The target is a bacterial DUF3781 domain-containing protein.

Target sequence: MNADHELLKNLDRLHTTELGIKRIKRNLSLDTDNVVDWCKTEINSANAVIIRNGKNWYVNVDNCIITINAYSYTIITAHKEN

Starting nanobody, numbered sequentially along the chain: QVQLVESGGGSVQAGGSLRLSCAASGRTSGILAIAWFRQAPGKERENVAVILWKDGTTYYAESVKGRFTISRDNAKNTVYLQMNSLKPEDTAVYYCAALVPLGDDGDENDVEFYWGQGTQVTVSS

The two are predicted to dock like this:
């Protein structure tokens, strides 16, 4: 809750690696390589649930889970809910 | 797989109290956090309170600070939400959610959310 304000205020800082782009695109079956913008849109959704635990934020939204390092703002991975 | 069951909902007059329970079962040894959320008709779901499993740190929505308390019973894998000084705007379905690593290796980068079915809280004026 306090952490979700921090993430939402800093979405511009989100980024990922080349391997992260490939992994997220594959895991979510996305049609775009612009996975960072896709994630920003989802995280900014009114339905997004955000929990900070340890070094990461965890976002549950639209049957997806997005994991973000809270210090570097790196999108580590994302996957569909089981 | 983690299963969550909420209980303790009901109707109460403004100023009253209720205690919600969230009982976790299944693969509970890896739980990272349990949180309470609520959703009123026509409104977006909102985070109410979170308890982190490892160190017991708690977080609250500003709208409930000082009135609600989240706690856990370590022996029973159960989390409680004590709701005092209830107001009509607290009327909602309350859900608990658990954040759990997907694999047996405990990798905190790869997690799942498990949700309960919800329990209704109605606060009348």
């Amino acid at each position: 809750m306090n952490a979700d304000h921090e993430l939402l205020k800093n979405l511009d800082r989100l980024h990922t690696t080349e391997l992260g782009i490939k992994r997220i695109k594959r895991n979510l079956s996305l049609d775009t390589d612009n996975v960072v913008d896709w994630c920003k849109t989802e995280i900014n959704s009114a339905n997004a649930v955000i929990i900070r635990n340890g070094k990461n934020w965890y976002v549950n939204v639209d049957n997806c889970i997005i994991t973000i390092n809270a210090y570097s703002y790196t999108i580590i991975t994302a996957h569909k809910e089981n | 797989q983690v299963q969550l069951v909420e209980s303790g909902g009901g109707s109460v007059q403004a100023g009253g109290s209720l205690r919600l329970s969230c009982a976790a079962s299944g693969r509970t040894s890896g739980i990272l956090a349990i949180a309470w959320f609520r959703q009123a008709p026509g409104k977006e779901r909102e985070n109410v309170a979170v308890i982190l499993w490892k160190d017991g740190t708690t977080y609250y929505a500003e709208s409930v600070k000082g009135r609600f308390t989240i706690s856990r019973d370590n022996a029973k894998n159960t989390v409680y939400l004590q709701m005092n000084s209830l107001k009509p705007e607290d009327t909602a379905v309350y859900y608990c959610a658990a954040l759990v690593p997907l694999g047996d290796d405990g990798d905190e980068n790869d997690v799942e959310f498990y949700w309960g079915q919800g329990t209704q809280v109605t606060v009348s004026s």

All structures and binding effects described here are predicted by computation, and none has been measured in a laboratory.

The first variant combines A33V in CDR1 with V100A in CDR3, and it is predicted to bind better. The binder's Ala33 only grazes target Ile51, whereas the larger valine rests against both Ile51 and Asn53. Position 100 has no steady contact before or after. Fuller packing at 33 is a plausible cause, although the edits are not tested separately. Both enter the working design.

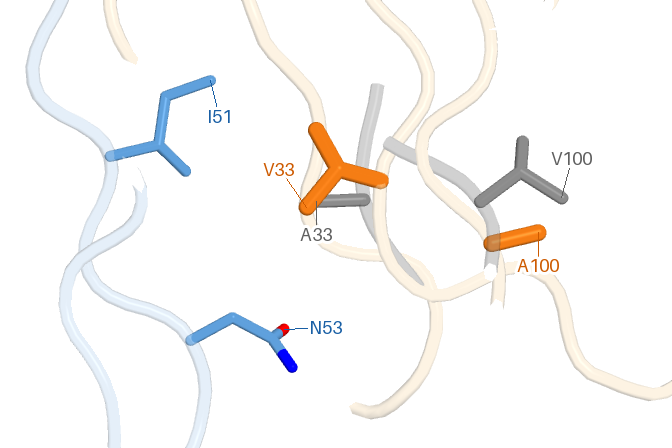
A33V and V100A with target Ile51 and Asn53, showing old side chains in gray, new ones in orange and target residues in blue. These views use one predicted model apiece and draw its polar contacts as dashes; a bond that most other predictions lack is treated as absent in the text.

D110N, in CDR3, is expected to help. Neither aspartate nor asparagine holds a contact with the target, though binder Val50 now meets target Ile51. Removing a negative charge from an acidic loop may ease repulsion, but the contacts offer no direct explanation. The edit is carried forward.

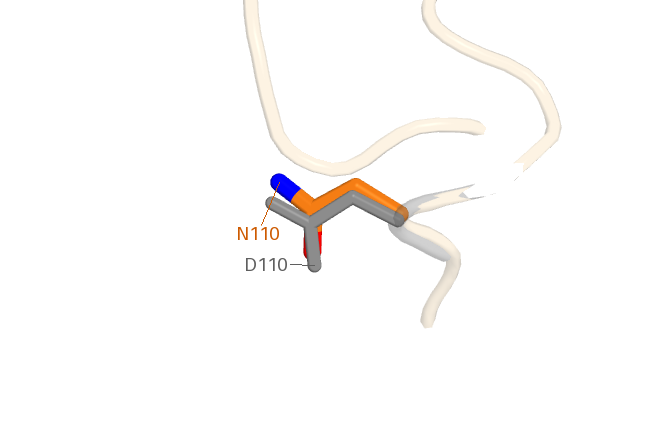
D110N, with no target residue near enough to draw.

L99E, also in CDR3, is predicted to be severely damaging. The binder's Leu99 lies against the ring of target Tyr58, and with glutamate there is no reliable model of the complex. A carboxylate is costly to remove from water, which probably makes it a poor replacement in this hydrophobic contact. Leu99 stays.

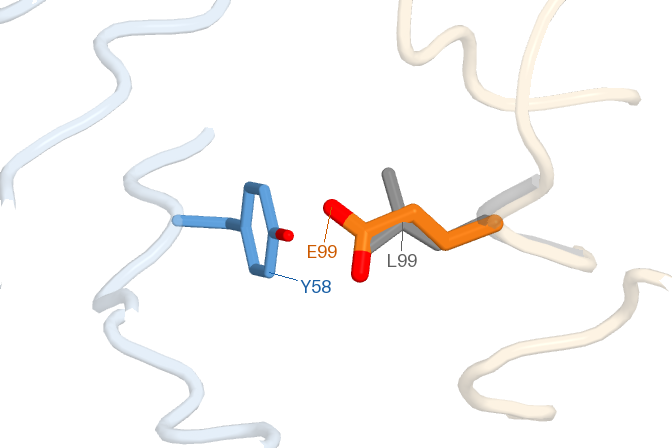
L99E laid onto the earlier design's pose, with target Tyr58.

Pairing L32I in CDR1 with L52I in CDR2 gives a variant that is far inferior by the score. Ile32 keeps leucine's contact with target Tyr58 and adds target Asn53, while either residue at 52 only skims target Ile51, Arg52 and Asn53. Meanwhile, binder Val33 loses target Asn53, and binder Val50 loses target Ile51. Isoleucine branches closer to the backbone than leucine and may displace its neighbors. Neither edit is kept.

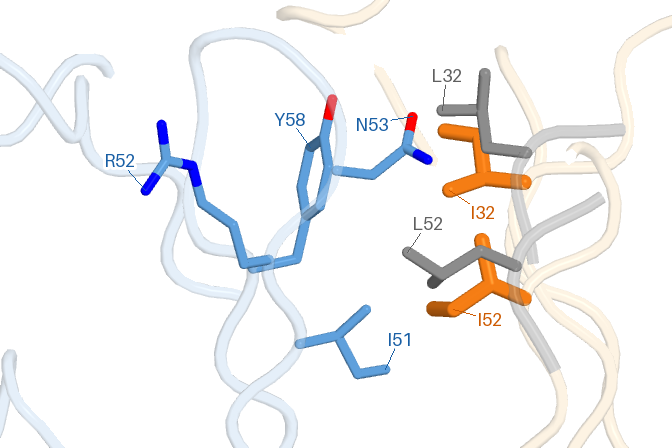
L32I and L52I with target Ile51, Arg52, Asn53 and Tyr58.

L32I alone is predicted to weaken binding. It makes the same trade, reaching target Asn53 while binder Val33 and Val50 lose contacts, so a new contact need not be a net gain. The penalty is smaller than for the pair, suggesting that L52I adds a cost there. The working design keeps Leu32.

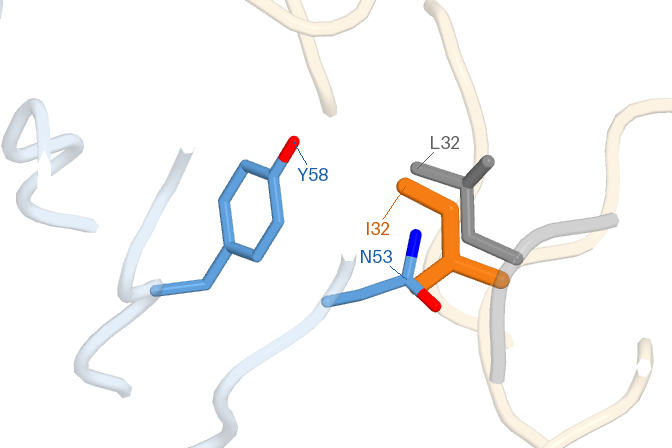
L32I with target Asn53 and Tyr58.

With L99K, the nanobody is predicted to bind much worse. Leucine's contact with target Tyr58 again gives way to a complex that cannot be placed with confidence. Since both charges fare badly, the likely requirement is a nonpolar side chain against the ring. The edit is discarded.

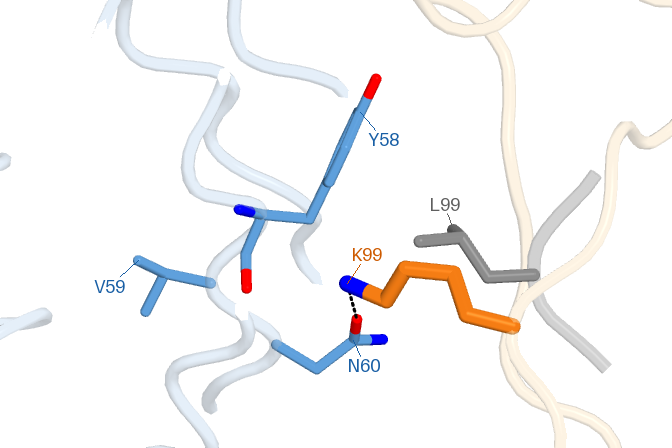
L99K with target Tyr58, Val59 and Asn60.

F113M, in CDR3, is predicted to be advantageous. Phenylalanine sits against target Asn60 and Ile65; methionine keeps Asn60 and exchanges Ile65 for target Glu81. Its slender, flexible side chain may follow this partly polar surface better than a rigid ring does. Met113 joins the working design.

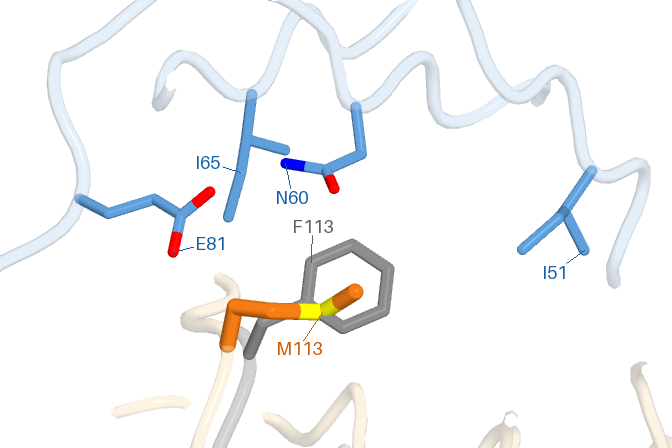
F113M with target Ile51, Asn60, Ile65 and Glu81.

Together, I34V in CDR1 and E112T in CDR3 are predicted to be tolerated, with no clear gain. Position 34 has no lasting target contact in either form. Binder Glu112 lies against target Glu81 and Asn82 and hydrogen-bonds to the backbone and side chain of Asn82. Threonine still touches Asn82 but bonds to the backbone of target Lys80 instead. Elsewhere, gains and losses may cancel: for example, target His79 gains a hydrogen bond from binder Asn110 and loses one from the backbone of binder Val111. The working design is unchanged.

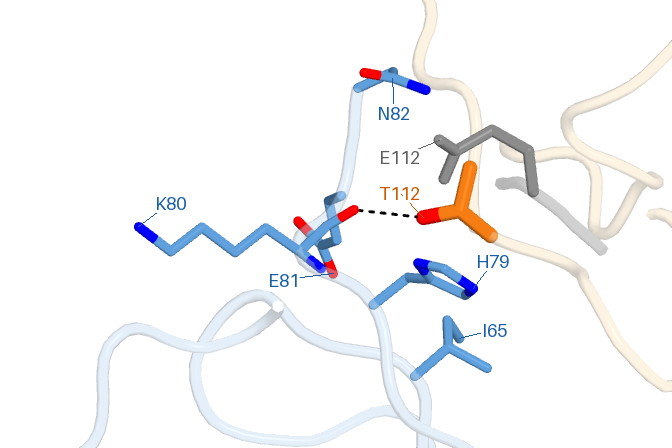
E112T with target Ile65, His79, Lys80, Glu81 and Asn82.

Combining S29F in CDR1 with E112T is expected to hurt. Position 29 has no steady contact as serine or phenylalanine. Thr112 here loses glutamate's hydrogen bonds to target Asn82 and only brushes the surface, and the backbone of binder Glu108 loses its bond to target Asn56. This variant alone cannot divide the cost between the edits, and both are dropped.

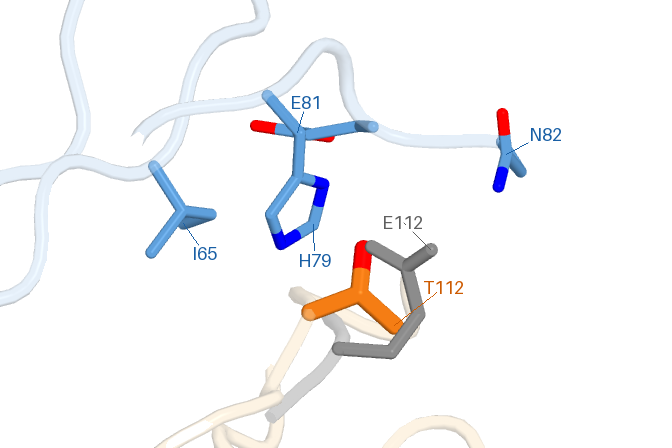
E112T with target Ile65, His79, Glu81 and Asn82.

The CDR3 pair L102I and E112T leaves predicted binding about the same. Leu102 is at the edge of contact with target Asn82, whereas Ile102 settles against target His79. Thr112 trades glutamate's bonds to target Asn82 for one to the backbone of target Lys80, and His79 again switches from binder Val111 to Asn110. This looks like an alternative arrangement of similar worth, and it is not adopted.

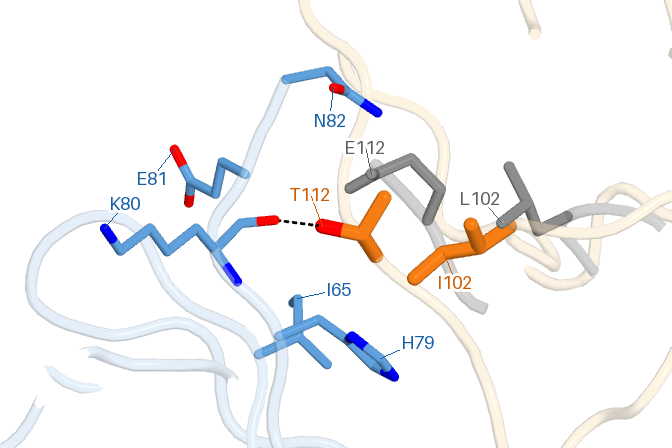
L102I and E112T with target Ile65, His79, Lys80, Glu81 and Asn82.

L32H is predicted to weaken binding sharply. Leucine contacts target Tyr58, while the histidine variant yields no dependable bound structure. A polar ring probably suits this spot poorly, and the earlier isoleucine result suggests that shape matters along with hydrophobicity. Leu32 remains.

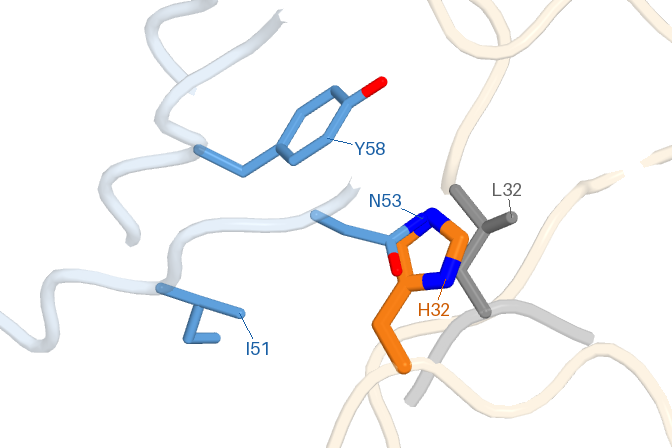
L32H with target Ile51, Asn53 and Tyr58.

On its own, L102I is predicted to be neutral. Leucine's faint contact with target Asn82 disappears, and isoleucine finds no steady partner. The position appears peripheral enough to accept either isomer, and the working design retains leucine.

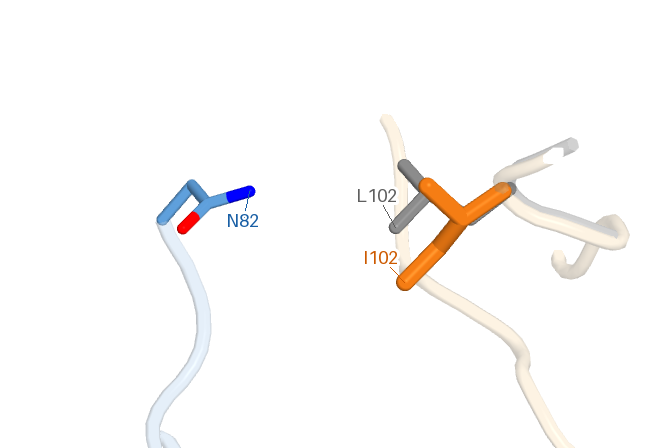
L102I with target Asn82.

S29F alone is expected to hurt badly. Neither side chain holds a target contact, so the contacts do not explain the loss. Replacing a small polar residue with a bulky aromatic one might alter the conformation of CDR1. The result makes S29F a likely source of the cost in its pairing with E112T, and Ser29 is kept.

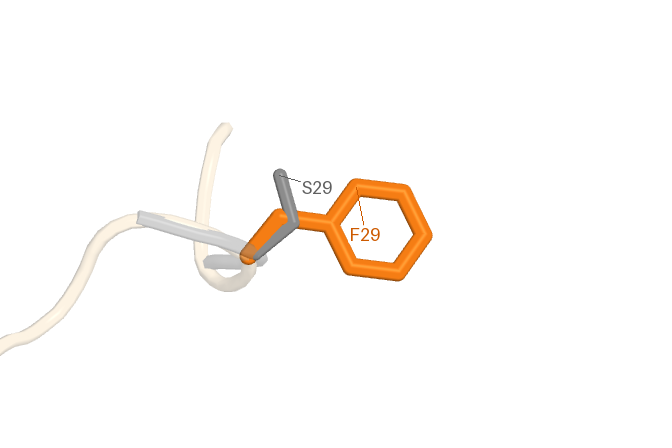
S29F, with no target residue near enough to draw.

V50L, in CDR2, is level with the working design by the score. Valine touches target Met1 and Ile51, while leucine touches only Ile51. Preserving that hydrophobic contact may be sufficient, but the extra carbon brings no evident benefit, so Val50 stays.

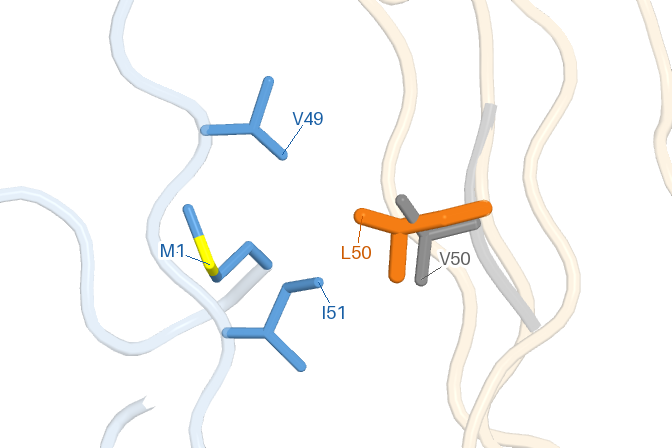
V50L with target Met1, Val49 and Ile51.

The E112S variant is predicted to bind worse. Serine keeps the hydrogen bond to the backbone of target Asn82, but loses the bond to its side chain and the packing against target Glu81 and Asn82. Binder Leu102 gains target His79, apparently without making up the difference. Because threonine is tolerated in two pairings, lost bulk is a likelier cause than lost charge. Glu112 is retained.

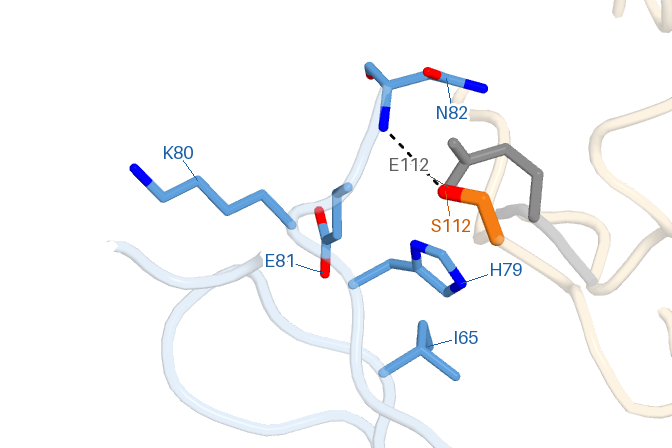
E112S with target Ile65, His79, Lys80, Glu81 and Asn82.

S29F with L102I is predicted to be highly damaging. Neither new side chain has a steady target contact, leucine's light touch on target Asn82 is gone, and the nanobody shifts on the target. The single-edit variants point to S29F as the main cause. Neither edit is carried forward.

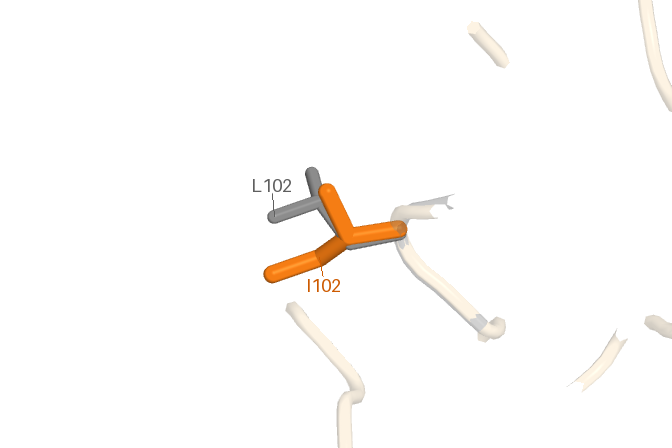
L102I with the old binder laid onto the new pose and no target residue near enough to draw.

V111M, in CDR3, is far inferior by the score. Like valine, methionine lies against target Tyr58 and hydrogen-bonds through its backbone to target His79. Elsewhere, binder Leu32 gains target Asn53 and binder Val50 loses target Ile51. These modest changes hardly account for so large a drop; perhaps the compact, branched valine supports the loop's shape better. Val111 stays.

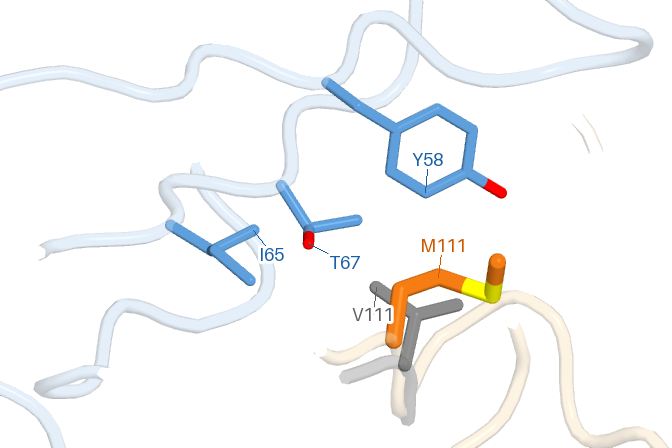
V111M with target Tyr58, Ile65 and Thr67.

M113T is predicted to weaken binding greatly. Methionine's packing against target Asn60 and Glu81 is replaced by a hydrogen bond to Asn60. That bond probably cannot repay the surface coverage lost with the shorter side chain, and the edit is rejected.

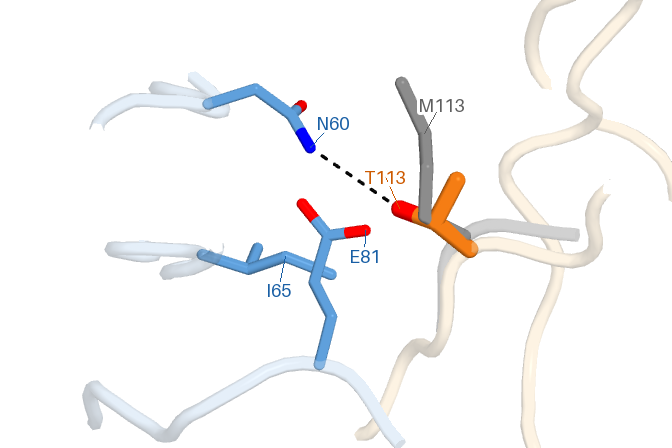
M113T with target Asn60, Ile65 and Glu81.

The best design overall carries A33V, V100A, D110N and F113M. It is predicted to bind far better than the starting nanobody, and its interface is modelled with confidence.

Final sequence: QVQLVESGGGSVQAGGSLRLSCAASGRTSGILVIAWFRQAPGKERENVAVILWKDGTTYYAESVKGRFTISRDNAKNTVYLQMNSLKPEDTAVYYCAALAPLGDDGDENNVEMYWGQGTQVTVSS

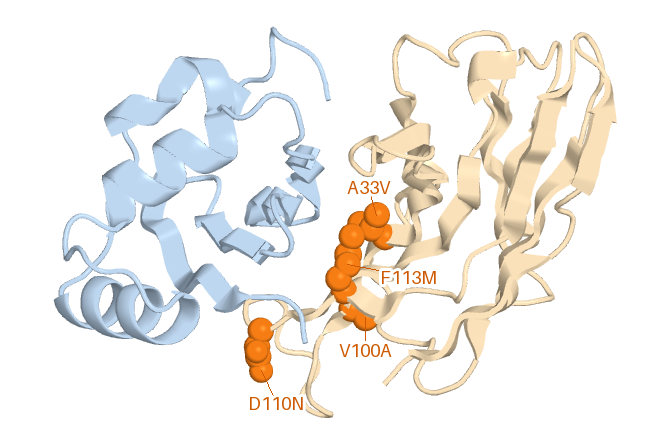
The whole final complex, with the target in pale blue, the binder in pale orange and side chains that differ from the start as orange spheres.

Against this target, the predictions favor well-fitted nonpolar side chains over the strands. Binder Leu32, Leu99 and Val111 gather around target Tyr58, while binder Val33 and either valine or leucine at 50 cover target Ile51. At 113, facing target Asn60 and Glu81, methionine is preferred to phenylalanine and strongly preferred to threonine. The framework also takes part, with binder Phe37 against target Val49, though no variant tests it.

Polar contacts from CDR3 complete the modelled interface. The backbone of binder Glu108 bonds to target Asn56 and Tyr58, binder Asn109 to target Asn56, and binder Glu112 to target Asn82. Threonine appears acceptable at 112, and neutral asparagine is favored over aspartate at 110.

The predictions argue against charge at binder position 99, isoleucine or histidine at 32, methionine at 111, serine at 112 and probably isoleucine at 52. They also strongly disfavor phenylalanine at 29, even though that position makes no steady contact with the target.